# Side chains at the interface between a nanobody and an HPt domain

The starting design was a 126-residue nanobody modelled against a largely helical surface of an HPt domain-containing protein from Nonlabens, which it met with its CDR2 and CDR3 loops. All structures and binding outcomes here came from computational prediction, not from measurement.

Target sequence: MSLTVLPLIDLRESFDNDKDILGSILDIFMVEVPEDCLLLRQSIESGDYTTAGMQAHKVKSSYRTLGITEMAIILQEIEDRAKNKNNMQDIPNLLAQFNENYEQINAQVLYTKEHL

Starting design: EVQLVESGGGLVQPGGSLRLSCAASGRSISTYQLAWYRQAPGKGRELVAGINVAGKAHYADSVKGRFTISRDNAKNTLYLQMNSLRPEDTAVYYCAALKGPLFAIIYAEEDDFDYWGQGTLVTVSS

Backbone model:
């Protein structure tokens, strides 16, 4: 089973395909997103939906920057429910959907950095 | 900490031009992504243009071809050249700064920006 390279279309255009800059952005993603996700999970588990909404927004922006739309959509759903305090019973299932692909996508990001 | 001060607003006739400046102090803007937002009376704040740390610009559709964003890191200043002004461009214009190259500026949302100026009024009217 082989991994595929993320196209990074918007990032490549934004930085004129400078692979040193792109690699640095991917390194930052691989350090910061796991930390942000840990806080997101903890806030959901503790019922701190104010923090959960803020963390969902932050993690969503990171995935959107890499063009990983499917993860950003799930995080948008979490963010909206947490901030509006509406349909919050759906959040655990949305988090489970997010978690299903989390490790595979992290591996894909590393693979992408290795093949810039 | 970064402080942002806009200037260059004023009254101008339709078809006219203005150049806005945003002077930064406290720290160099060289590591910041920068943007101009505007807020028309009774409306929400909307993105006009953004520019990343490498100088790549993007624009709202409503201003493409008429407005030019630029940065001068040596003068610690952001600019917005506004040509072919229309009455619907009437708004308070704000500059904003977001630290680092970490994310594509085209995806930055209003609440991602760390620093904001106080705004400068642009009125386009006969």
């Amino acid at each position: 089973m082989s991994l595929t390279v993320l196209p990074l279309i918007d990032l490549r255009e934004s930085f004129d395909n400078d692979k040193d800059i792109l690699g640095s952005i991917l390194d930052i993603f691989m350090v910061e997103v796991p930390e942000d996700c840990l806080l997101l999970r903890q806030s959901i588990e503790s019922g701190d939906y104010t923090t959960a909404g803020m963390q969902a927004h932050k993690v969503k922006s990171s995935y959107r920057t890499l063009g990983i739309t499917e993860m950003a959509i799930i995080l948008q759903e979490i963010e909206d429910r947490a901030k509006n305090k509406n349909n919050m019973q759906d959040i655990p299932n949305l988090l489970a959907q997010f978690n299903e692909n989390y490790e595979q996508i992290n591996a894909q990001v590393l693979y992408t950095k290795e093949h810039l | 900490e970064v402080q942002l001060v806009e200037s260059g607003g004023g009254l101008v006739q339709p078809g006219g031009s203005l150049r806005l400046s945003c002077a930064a102090s406290g720290r160099s803007i060289s590591t910041y992504q920068l943007a101009w937002y505007r807020q028309a009376p009774g409306k929400g704040r909307e993105l006009v243009a953004g520019i990343n740390v490498a100088g790549k610009a993007h624009y709202a559709d409503s201003v493409k071809g008429r407005f030019t964003i630029s940065r001068d890191n040596a003068k610690n200043t952001l600019y917005l050249q506004m040509n072919s002004l229309r009455p619907e461009d009437t708004a308070v214009y704000y500059c904003a700064a977001l630290k680092g190259p970490l994310f594509a500026i085209i995806y930055a949302e209003e609440d991602d920006f760390d620093y904001w100026g106080q705004g400068t009024l642009v009125t386009v009217s006969s």

Residues are numbered sequentially along each chain, without an antibody numbering scheme. In CDR2, Asn52 and Val53 lay against target Phe15. Binder Asn52 and Lys56 hydrogen-bonded to the target backbone at Ser14 and Glu13, respectively, and the lysine formed a salt bridge with target Asp16.

In CDR3, Pro101 touched target Phe15, Leu102 met target Ile28, and Phe103 covered target Ser61, Ser62 and Thr65. Binder Ile106 and Tyr107 sat against target Asp10, binder Glu109 paired with target Lys60 and Arg64, and binder Asp112 hydrogen-bonded to target His57.

Each mutant was made from, and compared with, the template, meaning the best design up to that point.

## 1. I106R

The I106R substitution was about neutral for predicted affinity. In CDR3, isoleucine had rested against target Asp10, whereas arginine formed salt bridges with target Asp10 and Glu13. Charged groups must shed water to pair, a cost that may have cancelled the attraction. The template kept Ile106.

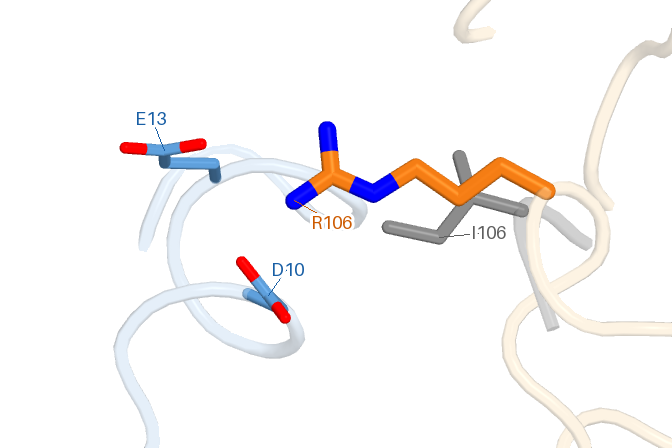
I106R beside target Asp10 and Glu13, with the old side chain in gray, the new one in orange and target residues in blue. Here and below, any dashes link polar atoms that lie close in one sampled model; the description keeps to bonds found in a majority of the models.

## 2. Y107F

Consider Y107F: relative to the template, predicted affinity was essentially neither raised nor lowered. Removing this CDR3 hydroxyl eliminated a hydrogen bond to target Asp10, while the ring still lay against target Asp10, Arg64 and Thr65. The bond apparently added little net benefit. The substitution was not adopted.

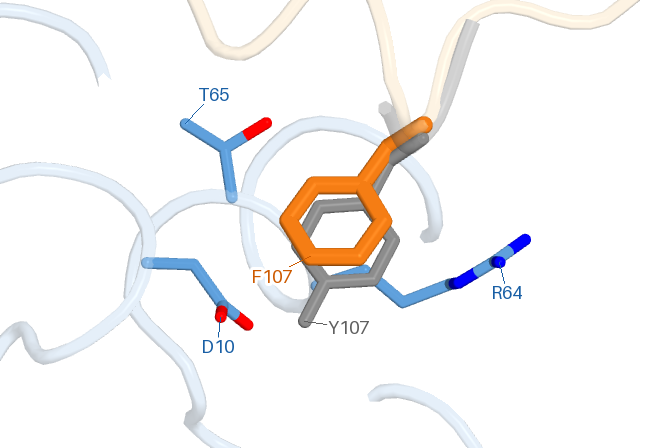
Y107F with target Asp10, Arg64 and Thr65.

## 3. F103L

F103L yielded a binder expected to grip the target about as firmly as the template. The CDR3 ring had spanned target Ser61, Ser62 and Thr65, of which leucine reached only Ser61. Meanwhile, binder Pro101 gained contact with target Ile28, binder Leu102 reached target Phe29, and binder Glu109 approached the like-charged target Glu79. Either the ring contributed little or these changes balanced out. The template stayed the same.

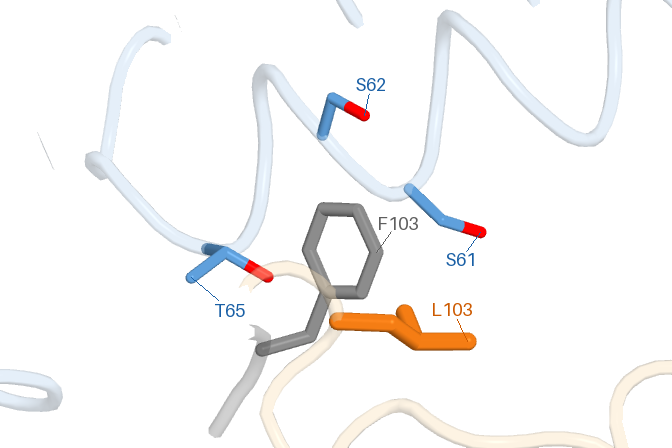
F103L beside target Ser61, Ser62 and Thr65.

## 4. A104L

Carrying A104L, the binder was predicted to bind more readily. This CDR3 alanine had only grazed target Leu11, Ser14 and Thr65. Leucine settled against target Asp10, Leu11 and Thr65, with a backbone hydrogen bond to the threonine, and binder Leu102 gained contact with target Phe29. The larger nonpolar side chain probably filled space that alanine had left empty. This mutant became the template.

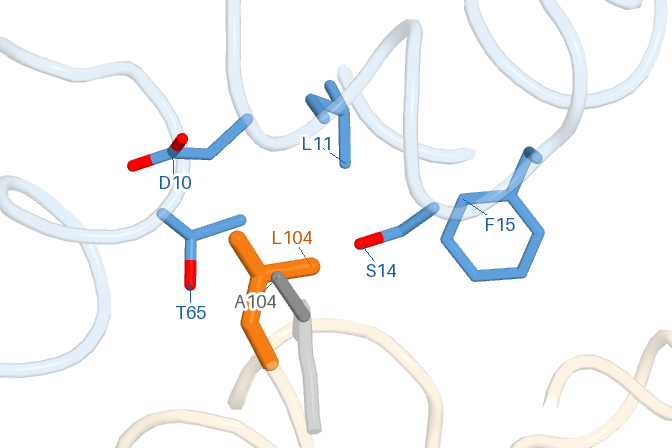
A104L among target Asp10, Leu11, Ser14, Phe15 and Thr65.

## 5. N52E

With N52E, the modelled grip was worse. The CDR2 asparagine had hydrogen-bonded to the backbone of target Ser14 and touched target Phe15. Glutamate still bonded to the serine but left the ring, and binder Lys56 lost its hydrogen bond to target Glu13 and its salt bridge to target Asp16. Ionized glutamate cannot donate a hydrogen bond as an amide can, which may have unsettled this network. Asn52 was retained.

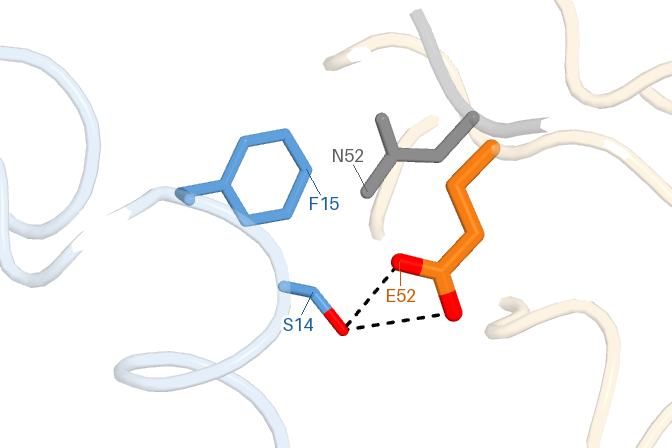
N52E next to target Ser14 and Phe15.

## 6. V53F

The V53F substitution enhanced predicted affinity. In CDR2, valine had touched only target Phe15, while phenylalanine also reached target Ile25. Elsewhere, binder Pro101 met target Ile28 and binder Leu102 gained a backbone hydrogen bond to target Ser61, although binder Ile106 left target Asp10. Fuller coverage of a hydrophobic patch was a plausible source of the gain. Phe53 joined Leu104 in the template.

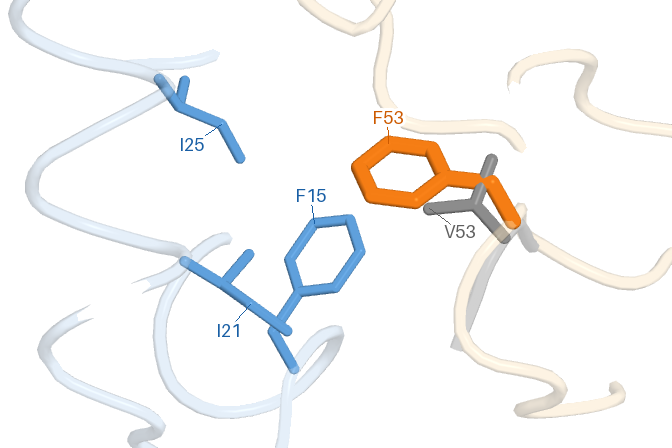
V53F with target Phe15, Ile21 and Ile25.

## 7. G100D

Consider G100D, which raised computed affinity above that of the template. This CDR3 glycine had made no lasting contact with the target. Aspartate placed a negative charge near target Glu32, and binder Leu102 lost its backbone hydrogen bond to target Ser61 and its contact with target Ser62. These contacts did not explain the improvement, though replacing a flexible glycine might have steadied the loop. Asp100 was carried forward.

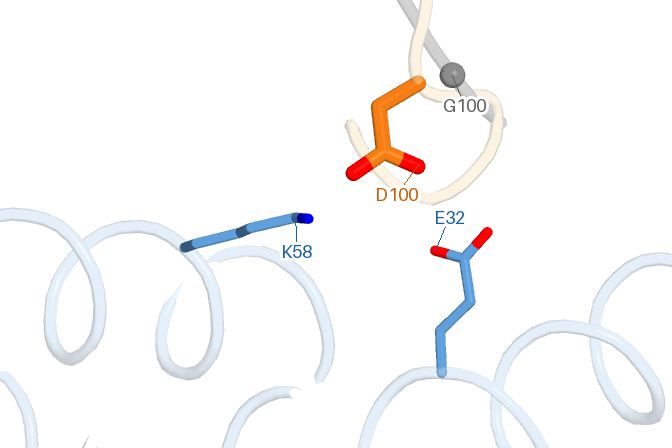
G100D near target Glu32 and Lys58.

## 8. L104R

L104R yielded a binder predicted to grip far less firmly than the template. Arginine preserved leucine's contacts with target Asp10 and Thr65, including the backbone hydrogen bond, but lost target Leu11. Binder Leu102 also parted from target Glu32, and binder Tyr107 no longer rested against target Asp10. A long, charged side chain seemed poorly suited to this partly nonpolar site. The template kept Leu104.

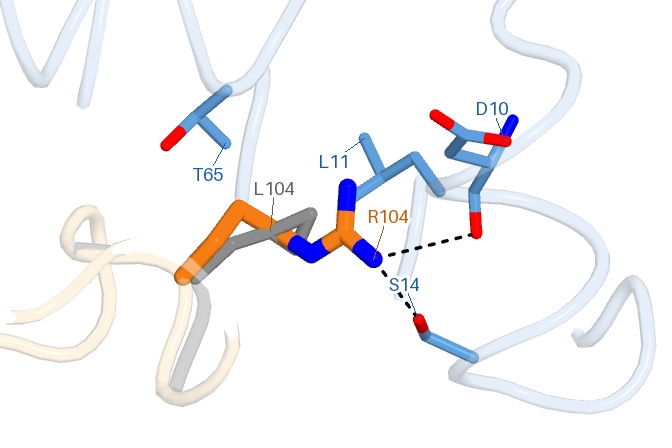
L104R among target Asp10, Leu11, Ser14 and Thr65.

## 9. L104F

Bearing L104F, the binder was expected to bind far less readily. Phenylalanine kept all of leucine's partners and added target Ser14, so its own contacts did not explain the drop. Elsewhere, binder Lys56 lost its salt bridge to target Asp16, and binder Tyr107 its packing against target Asp10. The bulky ring may have disturbed the surrounding fit, despite new contacts from binder Leu102. The mutant was set aside.

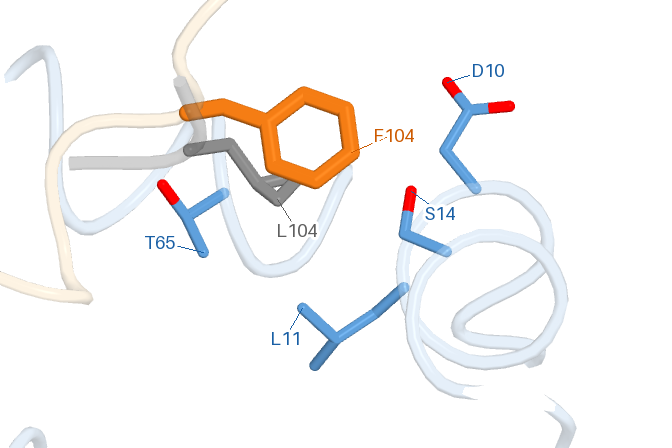
L104F with target Asp10, Leu11, Ser14 and Thr65.

## 10. L104V

With L104V, the predicted grip was far worse. Valine retained target Leu11 and Thr65 and the backbone hydrogen bond, but no longer reached target Asp10. This was a small change in contacts for so large a loss. Valine is shorter than leucine and branches closer to the backbone, suggesting that shape mattered as well as hydrophobicity. Leucine remained in the template.

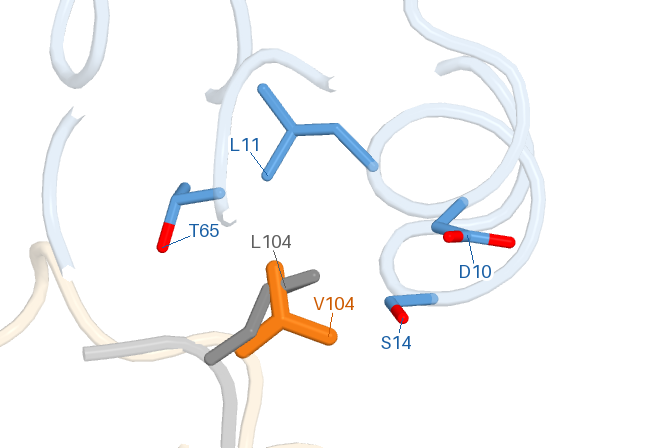
L104V beside target Asp10, Leu11, Ser14 and Thr65.

## 11. D100K

The D100K substitution left predicted affinity about unchanged. Lysine removed the like-charge pairing with target Glu32 but only brushed that residue and target Lys58, while the contacts of binder Leu102 shifted. The similar showing of opposite charges suggested that the earlier gain owed more to replacing glycine than to electrostatics. Asp100 stayed.

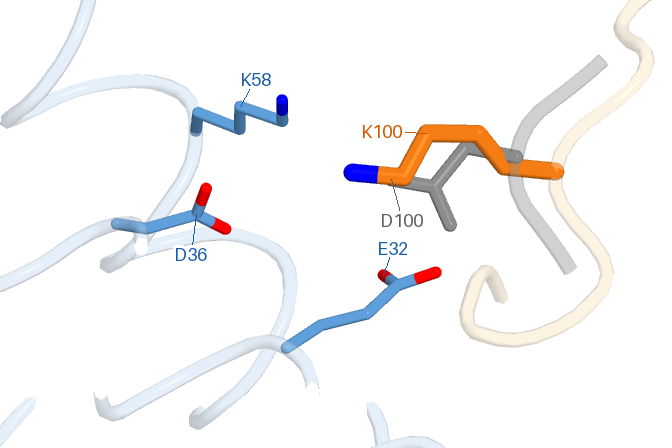
D100K near target Glu32, Asp36 and Lys58.

## 12. L102S

Consider L102S: relative to the template, modelled affinity was lowered. This CDR3 leucine had lain across target Ile25, Ile28, Phe29 and Glu32. Serine kept the isoleucine contacts and the backbone hydrogen bond to target Thr65, but lost the others. A small polar group probably buried less of this mostly hydrophobic surface. The template retained Leu102.

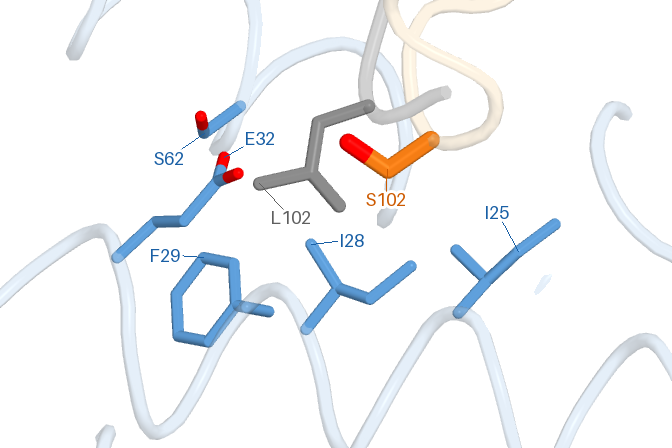
L102S with target Ile25, Ile28, Phe29, Glu32 and Ser62.

## 13. L104H/Y107Q/E109Q

L104H/Y107Q/E109Q yielded a binder computed to grip far less firmly. In CDR3, His104 kept the backbone bond to target Thr65 but traded leucine's packing for a hydrogen bond to target Ser14. Binder Gln107 lost tyrosine's hold on target Asp10 and merely skimmed target Arg64. Binder position 109 had only marginal contact with target His57 before and after. Lost packing was a likely cause, but no single substitution could be blamed, and none was kept.

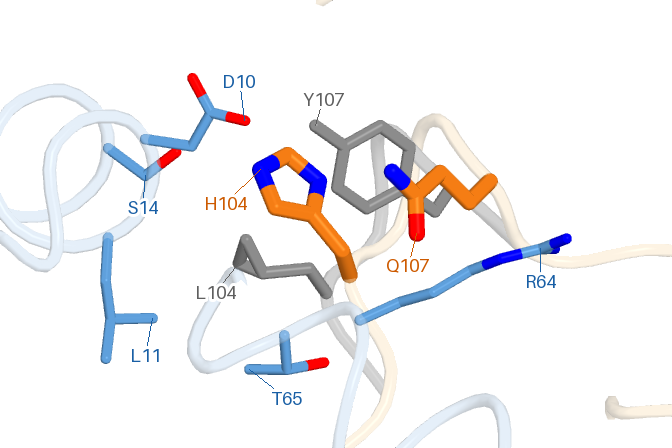
L104H/Y107Q among target Asp10, Leu11, Ser14, Arg64 and Thr65.

## 14. N52I/A54R/Y107N

Given N52I/A54R/Y107N, the binder was predicted to bind much less readily. In CDR2, Ile52 still touched target Phe15 but lacked the hydrogen bond to target Ser14, and Arg54 met target Ile21 where alanine had met Phe15. Binder Lys56 also lost its bond to the backbone of target Glu13. In CDR3, Asn107 kept target Arg64 but lost target Asp10. Either loop, or both, could have accounted for the decline. The template was unchanged.

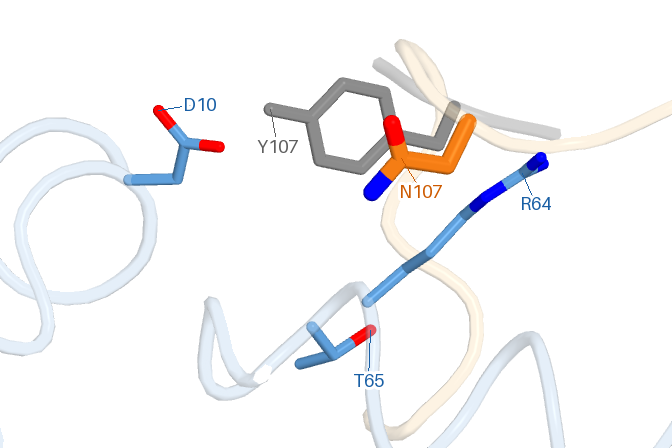
Y107N beside target Asp10, Arg64 and Thr65.

## 15. N52E/D100N/L102P

With N52E/D100N/L102P, the expected grip was far worse. Binder Glu52 lost the hydrogen bond to target Ser14, and binder Lys56 its salt bridge. Binder Asn100 removed the like charge near target Glu32 but made little contact. Binder Pro102, lacking a backbone amide hydrogen, lost the bond to target Thr65 along with contact to target Ile25. N52E had been unfavorable alone and proline may have compounded that, although the effects were not separated here. The mutant was dropped.

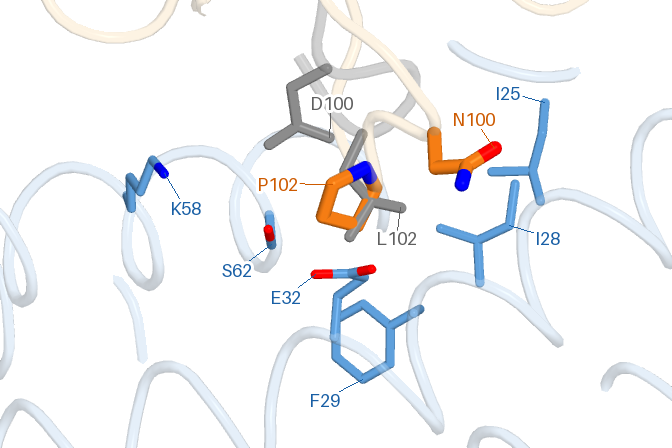
D100N/L102P with target Ile25, Ile28, Phe29, Glu32, Lys58 and Ser62.

## 16. Y32F/F103V/Y107F

The Y32F/F103V/Y107F substitutions together enhanced predicted affinity. Binder position 32, in CDR1, made no persistent target contact with either ring. Binder Phe103 had rested on target Ser61, whereas valine only grazed target Ser61 and Thr65. Binder Phe107 gave up its hydrogen bond but stayed against target Asp10 and Arg64, and binder Leu102 gained target Ser62. The contacts offered no clear explanation, so the credit belonged to the combination, which became the template.

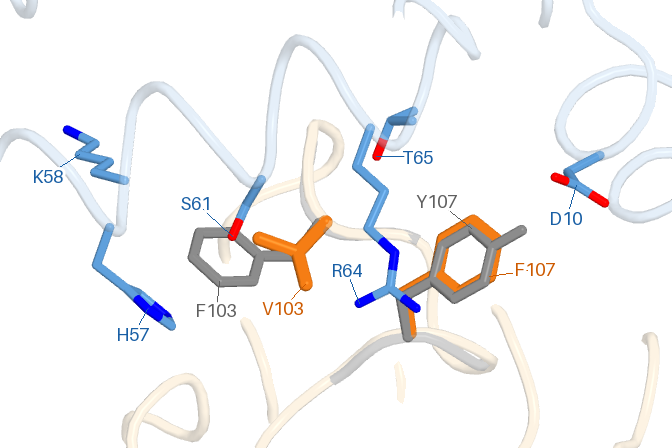
F103V/Y107F with target Asp10, His57, Lys58, Ser61, Arg64 and Thr65.

## The resulting design and what the predictions favored

The best design overall was Y32F/V53F/G100D/F103V/A104L/Y107F. Its predicted binding was far better than that of the start, and its interface was modelled with confidence.

Final design: EVQLVESGGGLVQPGGSLRLSCAASGRSISTFQLAWYRQAPGKGRELVAGINFAGKAHYADSVKGRFTISRDNAKNTLYLQMNSLRPEDTAVYYCAALKDPLVLIIFAEEDDFDYWGQGTLVTVSS

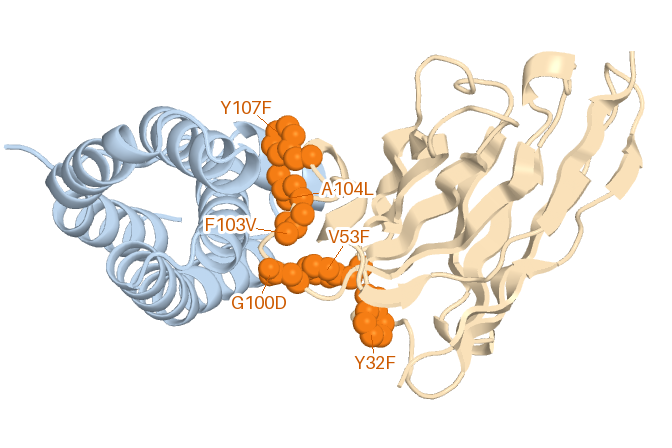
The whole final complex, with the target in pale blue, the binder in pale orange and side chains that differ from the start as orange spheres.

The predictions favored well-fitted hydrophobic side chains at the heart of the interface. Binder position 104 was the most demanding: leucine against target Asp10, Leu11 and Thr65 beat alanine and far outperformed valine, phenylalanine and arginine. Leucine was also preferred to serine at binder position 102, against target Ile28 and Phe29, and an aromatic ring to valine at binder position 53, beside target Phe15.

Around these, the predictions favored the amide of binder Asn52, with binder Lys56 keeping its polar bonds to the target. Binder position 100 did better with aspartate than with glycine, and accepted lysine about as well. An aromatic ring at binder position 107 needed no hydroxyl; smaller polar replacements appeared only in poorly ranked combinations. Binder positions 103 and 106 tolerated the changes tried. The changes to avoid, on these predictions, were resizing or charging binder Leu104, making binder Leu102 small and polar, and placing an acid at binder position 52.